Mutating a minibinder against a Pseudomonas DUF3077 protein

The target is a DUF3077 domain-containing protein from Pseudomonas.

Target sequence: MTVVAGVRSWCVKPGEALEHASTLLYYSKKLAMEAAMDVRGEQYAWAAHYLCEMGKAVVDDLTQAMTPSS

Starting binder: VSLEEAREALDKAEKDYEEARKSGKSPEDVKRKLAITPSKLLSGSKENLKALSESPEARKEGLAEALERVMKDADEAEEIMRKIIKRS

Structure prediction before any mutation:
């Protein structure tokens, strides 16, 4: 089965979608950590925000694809 | 994730950062506001991931380890976002 991610990725397998989400959320965490530690880290917070939204979109798309009534 | 997806997020972040700087908004206030939505989204994502990990569909596809990894990443990201909001 191939799942379409919400970031314009096409027909990928569920495991690949989960790896994609993991990568997005991992970097979101890293950038958020930099934003928390650096007074000049506002740009990192913007990036962390959008990477988190992308990761969440992938999770939502996968959830809907695997549990349509959700 | 491809480098293209990460680049798109960074490009958007740079544009919004520049707009916020032109408007004179406080950097600390902007950082706090930017963490609020992600903290809520990550909490919801963890609930969805847990439900998936218990589903027959995820078990059939052999997804248990990948789901656990994403839940861990989401939990760790949520913790950091909450710290930015609190600024303790």
């Amino acid at each position: 089965m191939t799942v379409v991610a919400g970031v314009r990725s096409w027909c990928v397998k569920p495991g690949e979608a989960l790896e994609h989400a993991s990568t997005l959320l991992y970097y979101s965490k890293k950038l958020a950590m930099e934003a928390a530690m650096d007074v000049r880290g506002e740009q990192y917070a913007w990036a962390a925000h959008y990477l988190c939204e992308m990761g969440k979109a992938v999770v939502d798309d996968l959830t809907q694809a695997m549990t349509p009534s959700s | 994730v491809s480098l293209e997806e990460a680049r798109e997020a960074l490009d958007k972040a740079e544009k919004d950062y520049e707009e916020a700087r032109k408007s004179g908004k406080s950097p600390e206030d902007v950082k706090r506001k930017l963490a609020i939505t992600p903290s809520k989204l990550l909490s919801g994502s963890k609930e969805n991931l847990k439900a998936l990990s218990e589903s027959p569909e995820a078990r059939k596809e052999g997804l248990a380890e990948a789901l656990e990894r994403v839940m861990k990443d989401a939990d760790e990201a949520e913790e950091i976002m909450r710290k930015i909001i609190k600024r303790s």

Every verdict on binding here is computed from modelled structures, and neither is measured.

1. What happens with Pro27→Lys and Ala74→Gly in the starting binder? Pro27 only grazes target Glu42, as Ala74 does target Leu25. Prediction: The candidate ranks far worse, with no reliable placement on the target. Neither old contact amounts to much, so the fold may be responsible, perhaps because glycine destabilizes the binder's fourth helix.

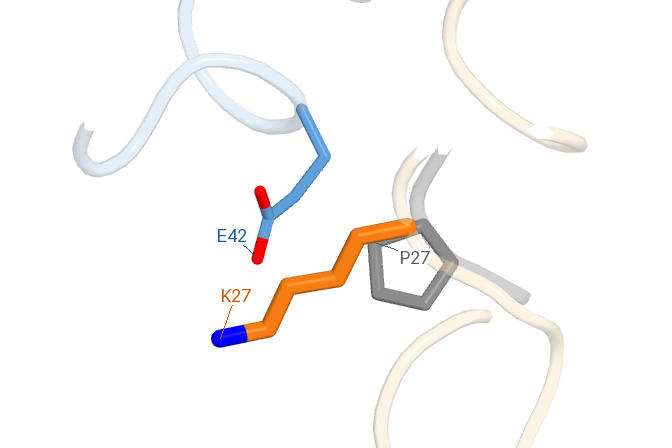
Pro27→Lys beside target Glu42, with the old side chain gray, the new one orange and the target blue. Throughout, dashed lines are the polar contacts of just the one model drawn; the text follows the consensus of the predictions, so the two can differ.

2. How do Val1→Ala and Glu76→Ser fare? The terminal Val1 rests on target His20, Thr23 and Leu24, while Glu76, in helix 4, forms a salt bridge with target Lys29. Prediction: The ranking hardly moves. Ala1 makes no lasting contact, though binder Ser2 picks up target His20. Ser76 still touches the lysine, suggesting that the salt bridge is dispensable.

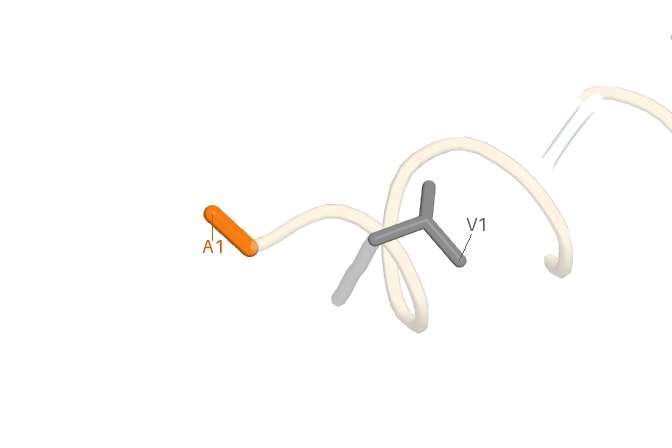
Val1→Ala, with the old binder overlaid on the new pose and no target residue near enough to draw.

3. What about Tyr17→Arg with Leu42→His? Tyr17, in helix 1, lies against target Glu42, Gln43 and Trp46; binder Leu42, in helix 2, meets target Leu25 and Cys52. Prediction: This pair ranks far worse, and no convincing complex emerges. Both mutations bring more polar groups to hydrophobic contacts, so either could be responsible.

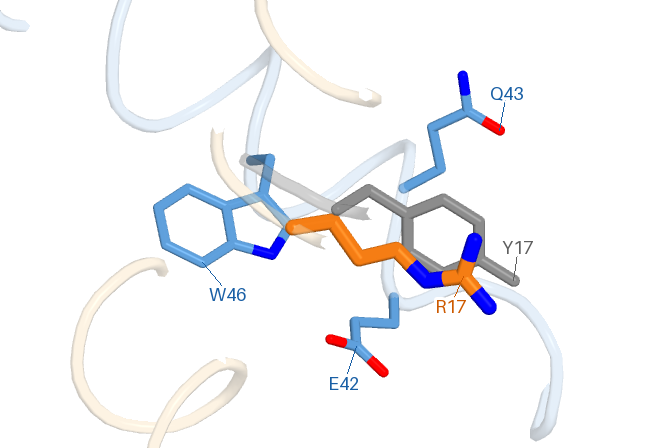
Tyr17→Arg overlaid on the earlier pose, with target Glu42, Gln43 and Trp46.

4. Where do Leu10→Phe and Leu41→Lys land? Leu10 brushes target Ala47, and Leu41 leans on target Lys56. Prediction: They finish about level with the current lead, still the starting binder. Phe10 reaches target Leu31 and Ala47, and Lys41 adds a salt bridge to target Glu53. Binder Leu42 loses target Leu25, which may offset those additions.

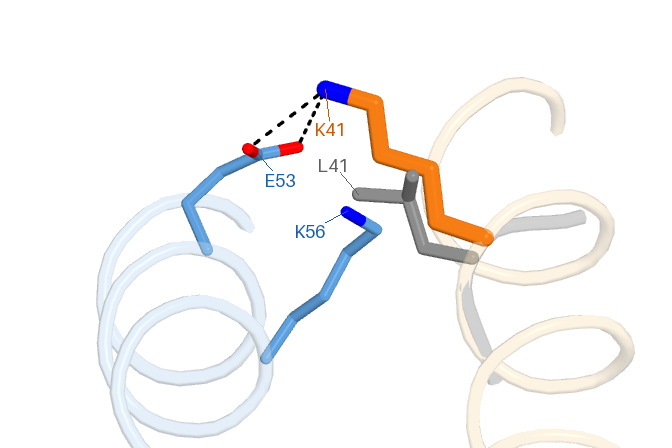
Leu41→Lys with target Glu53 and Lys56.

5. What follows from Leu42→Met and Leu63→Val? Binder Leu42 touches target Leu25 and Cys52, while Leu63, in helix 4, nestles among target Pro14, Leu18 and Met66. Prediction: The result is a far worse ranking. Met42 keeps both partners, but the shorter Val63 scarcely reaches its hydrophobic patch. That makes position 63 the likelier cause, although the methionine cannot be cleared.

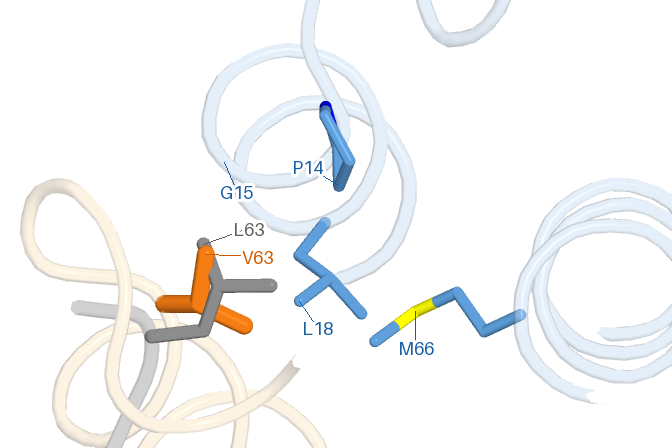
Leu63→Val with target Pro14, Gly15, Leu18 and Met66.

6. How does the binder take Ala9→Val and Leu34→Trp? Ala9 touches target Leu51. Leu34, in helix 2, sits against target Ala45, Trp46 and His49, and its backbone hydrogen-bonds to that histidine. Prediction: It ranks worse. Val9 adds target Tyr50 and Met54, while Trp34 trades target Ala45 for Tyr50 and loses the hydrogen bond. The salt bridge from binder Arg21 to target Glu42 also goes, so the added bulk may shift the helices.

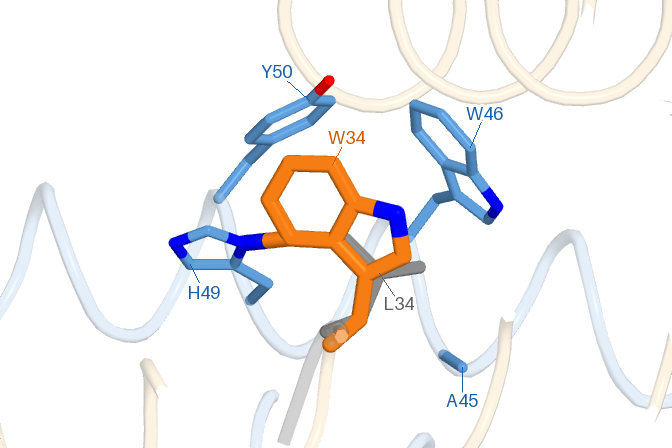
Leu34→Trp with target Ala45, Trp46, His49 and Tyr50.

7. What do Asp16→Arg and Ala77→Leu do? Asp16 contacts target Trp46 and hydrogen-bonds to target Tyr50; Ala77 touches target Lys29. Prediction: The ranking is essentially unchanged. Arg16 keeps those interactions despite the reversed charge, and Leu77 extends to target Ser28 and Cys52. Losses elsewhere, including binder Tyr17's contact with target Trp46, may cancel any benefit.

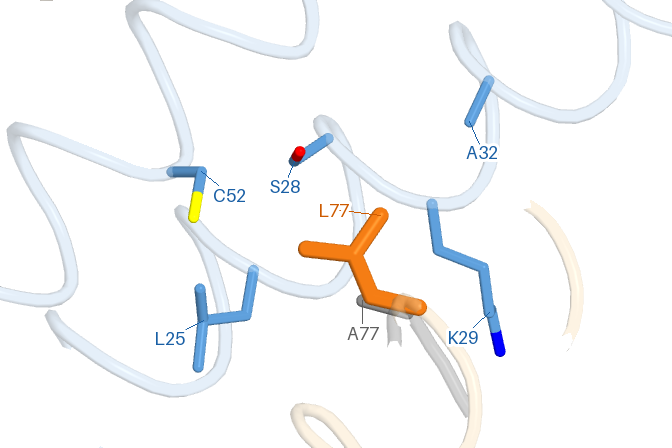
Ala77→Leu with target Leu25, Ser28, Lys29, Ala32 and Cys52.

8. What comes of Leu42→Glu and Leu52→Glu? Both leucines are in helix 2, the first facing target Leu25 and Cys52, the second target Leu62, Thr63 and Met66. Prediction: With no dependable binding pose, the candidate ranks far worse. Burying carboxylates against largely nonpolar surfaces is costly, which probably explains the drop.

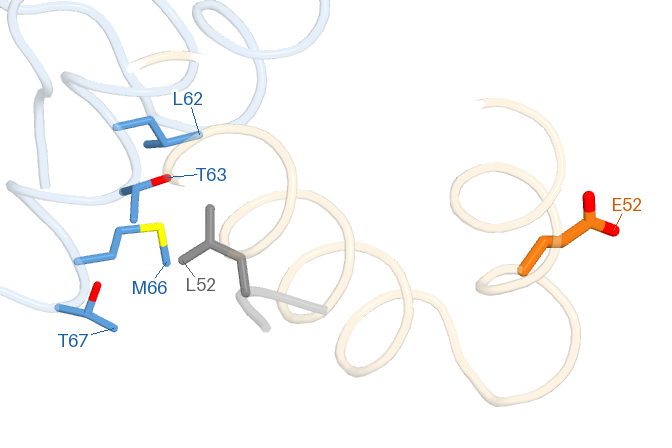
Leu52→Glu overlaid on the earlier pose, with target Leu62, Thr63, Met66 and Thr67.

9. How about Leu41→Thr and Leu52→Ile? Leu41 lies along target Lys56, and Leu52 covers target Leu62, Thr63 and Met66. Prediction: This candidate ranks better and becomes the current lead, carrying both mutations forward. Each new residue keeps its predecessor's partners, and binder Ser45 now meets target Val59. Threonine may suit its charged surroundings while isoleucine preserves the hydrophobic fit, but their contributions cannot be separated.

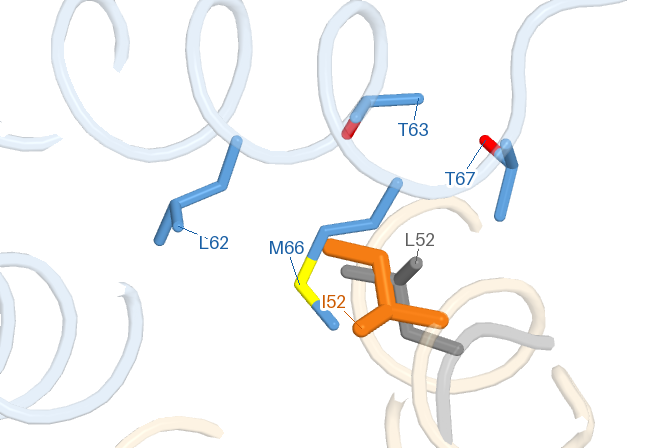
Leu52→Ile with target Leu62, Thr63, Met66 and Thr67.

10. What is the effect of Ser45→Gly and Ala66→Ser? Ser45 touches target Val59, and Ala66, in helix 4, touches target Leu18. Prediction: Together they rank worse than the current lead. Gly45 only skims target Lys56 and Val59, while Ser66 stays against the leucine. Glycine may loosen helix 2, and a hydroxyl may be a poor match for that leucine.

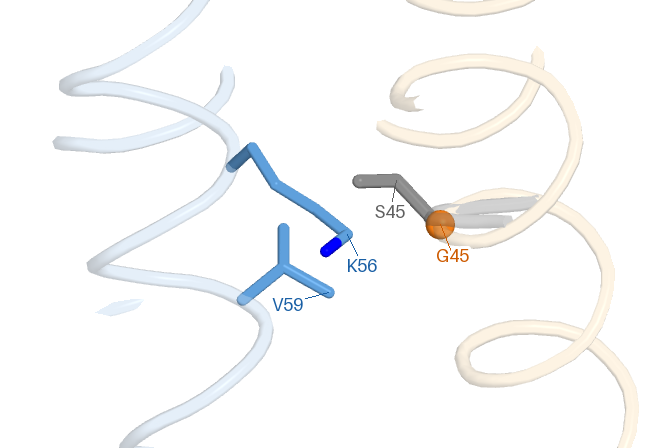
Ser45→Gly with target Lys56 and Val59.

11. How do Glu5→Asp and Lys12→Val play out in helix 1? Glu5 rests on target Met54, and Lys12 both lies against and hydrogen-bonds to target Tyr50. Prediction: The candidate ranks worse. Both positions keep their partners, but valine cannot make the hydrogen bond. That loss could matter, as could the weaker helix-forming tendency of both new residues.

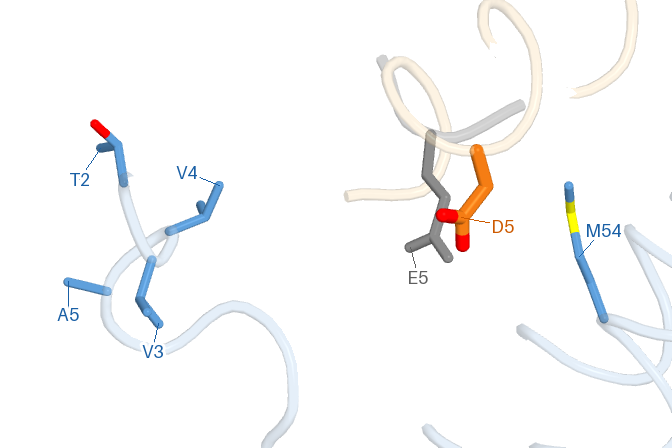
Glu5→Asp with target Thr2, Val3, Val4, Ala5 and Met54.

12. Where do Ala58→Ser and Met81→Ala leave the design? Ala58, in helix 3, grazes target Met66; Met81, in helix 4, reaches target Ala32 and Ala48. Prediction: It ranks far worse. Ser58 remains peripheral, but Ala81 holds no stable contact, and helix 2 loses interactions with target His49. A gap left by the long methionine is the likeliest explanation.

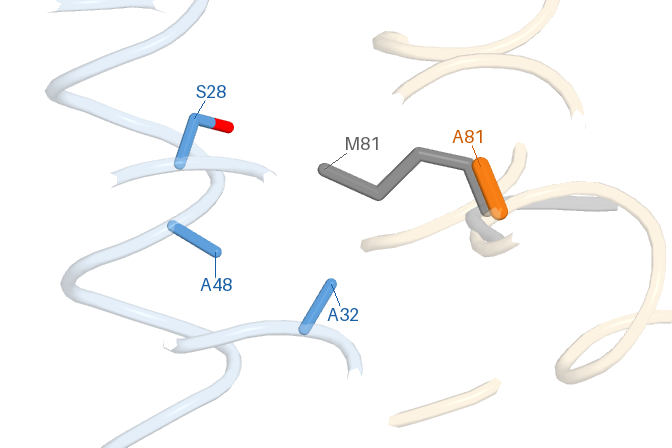
Met81→Ala with target Ser28, Ala32 and Ala48.

13. What if the mutations are Ser45→Ile and Met81→Leu? Ser45 meets target Val59, and Met81 spans target Ala32 and Ala48. Prediction: The pair ranks worse. Ile45 adds target Leu25 and Lys56, Leu81 keeps only target Ala32, and binder Leu34 comes away from target His49. The branched replacements may disturb how the helices sit.

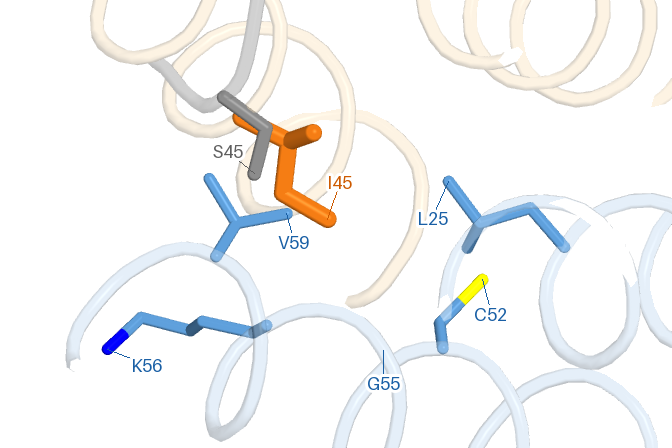
Ser45→Ile with target Leu25, Cys52, Gly55, Lys56 and Val59.

14. How do Ala20→Arg and Glu76→Met compare with the current lead? Ala20, in helix 1, sits just within reach of target Glu42 and Trp46, and Glu76 pairs with target Lys29. Prediction: They rank far worse, yielding no trustworthy complex. Since the Ser76 candidate tolerates losing the salt bridge, crowding by Arg20 seems the likelier cause, though this is unproven.

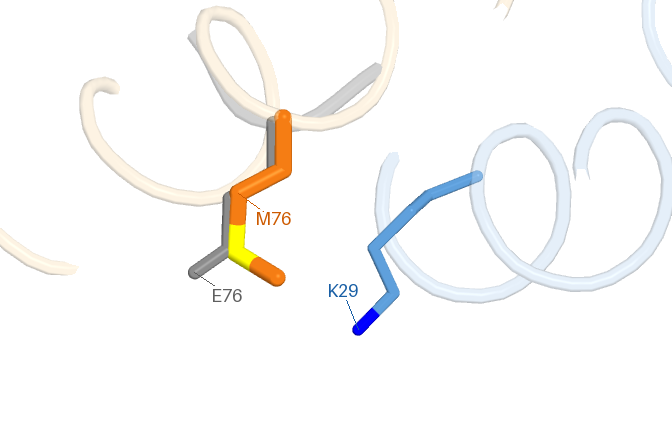
Glu76→Met with target Lys29.

15. What do Pro27→Ser and Pro38→Asp bring to helix 2? Pro27 lightly brushes target Glu42, and Pro38 sits on target His49 and Cys52. Prediction: The candidate ranks better, and both mutations pass into the current lead. Ser27 hydrogen-bonds to target Glu42, while Asp38 keeps both contacts and hydrogen-bonds to target His49. These bonds, and perhaps a more regular helix without the prolines, appear to outweigh placing Asp38 near the like-charged target Glu53.

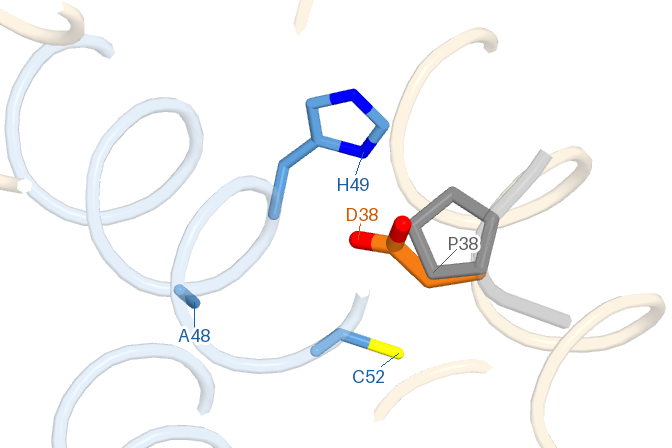
Pro38→Asp with target Ala48, His49 and Cys52.

16. What results from Thr41→Leu and Asn48→Asp? Thr41 now touches target Cys52 and Lys56 and hydrogen-bonds to target Glu53. Asn48 touches target Thr63 and hydrogen-bonds to target Asp60. Prediction: It is roughly a tie, so the current lead stays. Both hydrogen bonds vanish and Asp48 faces a like charge, but Leu41 contacts the same neighbours and binder Ser45 regains target Val59. Binder Asp38 also no longer lies close to target Glu53, so the changes may balance.

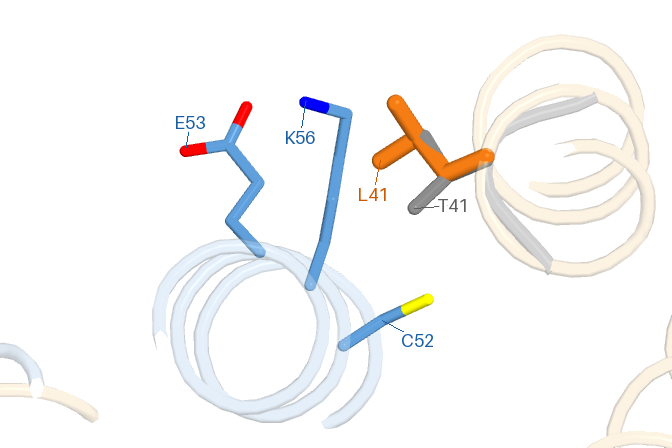
Thr41→Leu with target Cys52, Glu53 and Lys56.

The best design overall is candidate 15, which carries Pro27→Ser, Pro38→Asp, Leu41→Thr and Leu52→Ile, all in helix 2. It ranks far better than the starting binder, and its interface is predicted with confidence.

Final binder: VSLEEAREALDKAEKDYEEARKSGKSSEDVKRKLAITDSKTLSGSKENLKAISESPEARKEGLAEALERVMKDADEAEEIMRKIIKRS

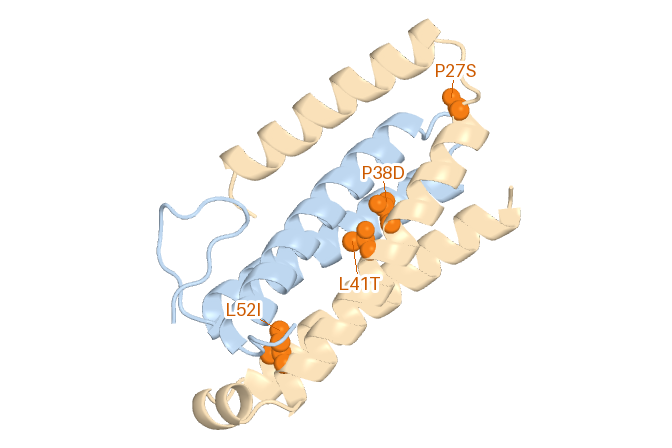
The final complex, with the target pale blue, the binder pale orange and the mutated side chains as orange spheres.

For this target, the predictions favor well-fitted hydrophobic side chains along binder helices 2 and 4, although paired mutations make each assignment an inference. These are Leu34 against target Ala45, Trp46 and His49; Leu42 against target Cys52; isoleucine or leucine at 52 against target Leu62 and Met66; Leu63 against target Pro14 and Leu18; and Met81 against target Ala32.

Around them, the predictions favor small hydrogen-bonding residues at binder positions 27 and 38, facing target Glu42 and His49, and keeping binder Glu5, Lys12 and Tyr17 along target Met54, Tyr50 and Trp46. Binder positions 1, 10, 16, 41, 48 and 77 appear more forgiving.

The changes to avoid are polar or charged groups at the hydrophobic contacts, shorter side chains at 63 or 81, glycine within helices, and probably extra bulk at 20 or 34. Added contacts alone do not reliably improve predicted binding.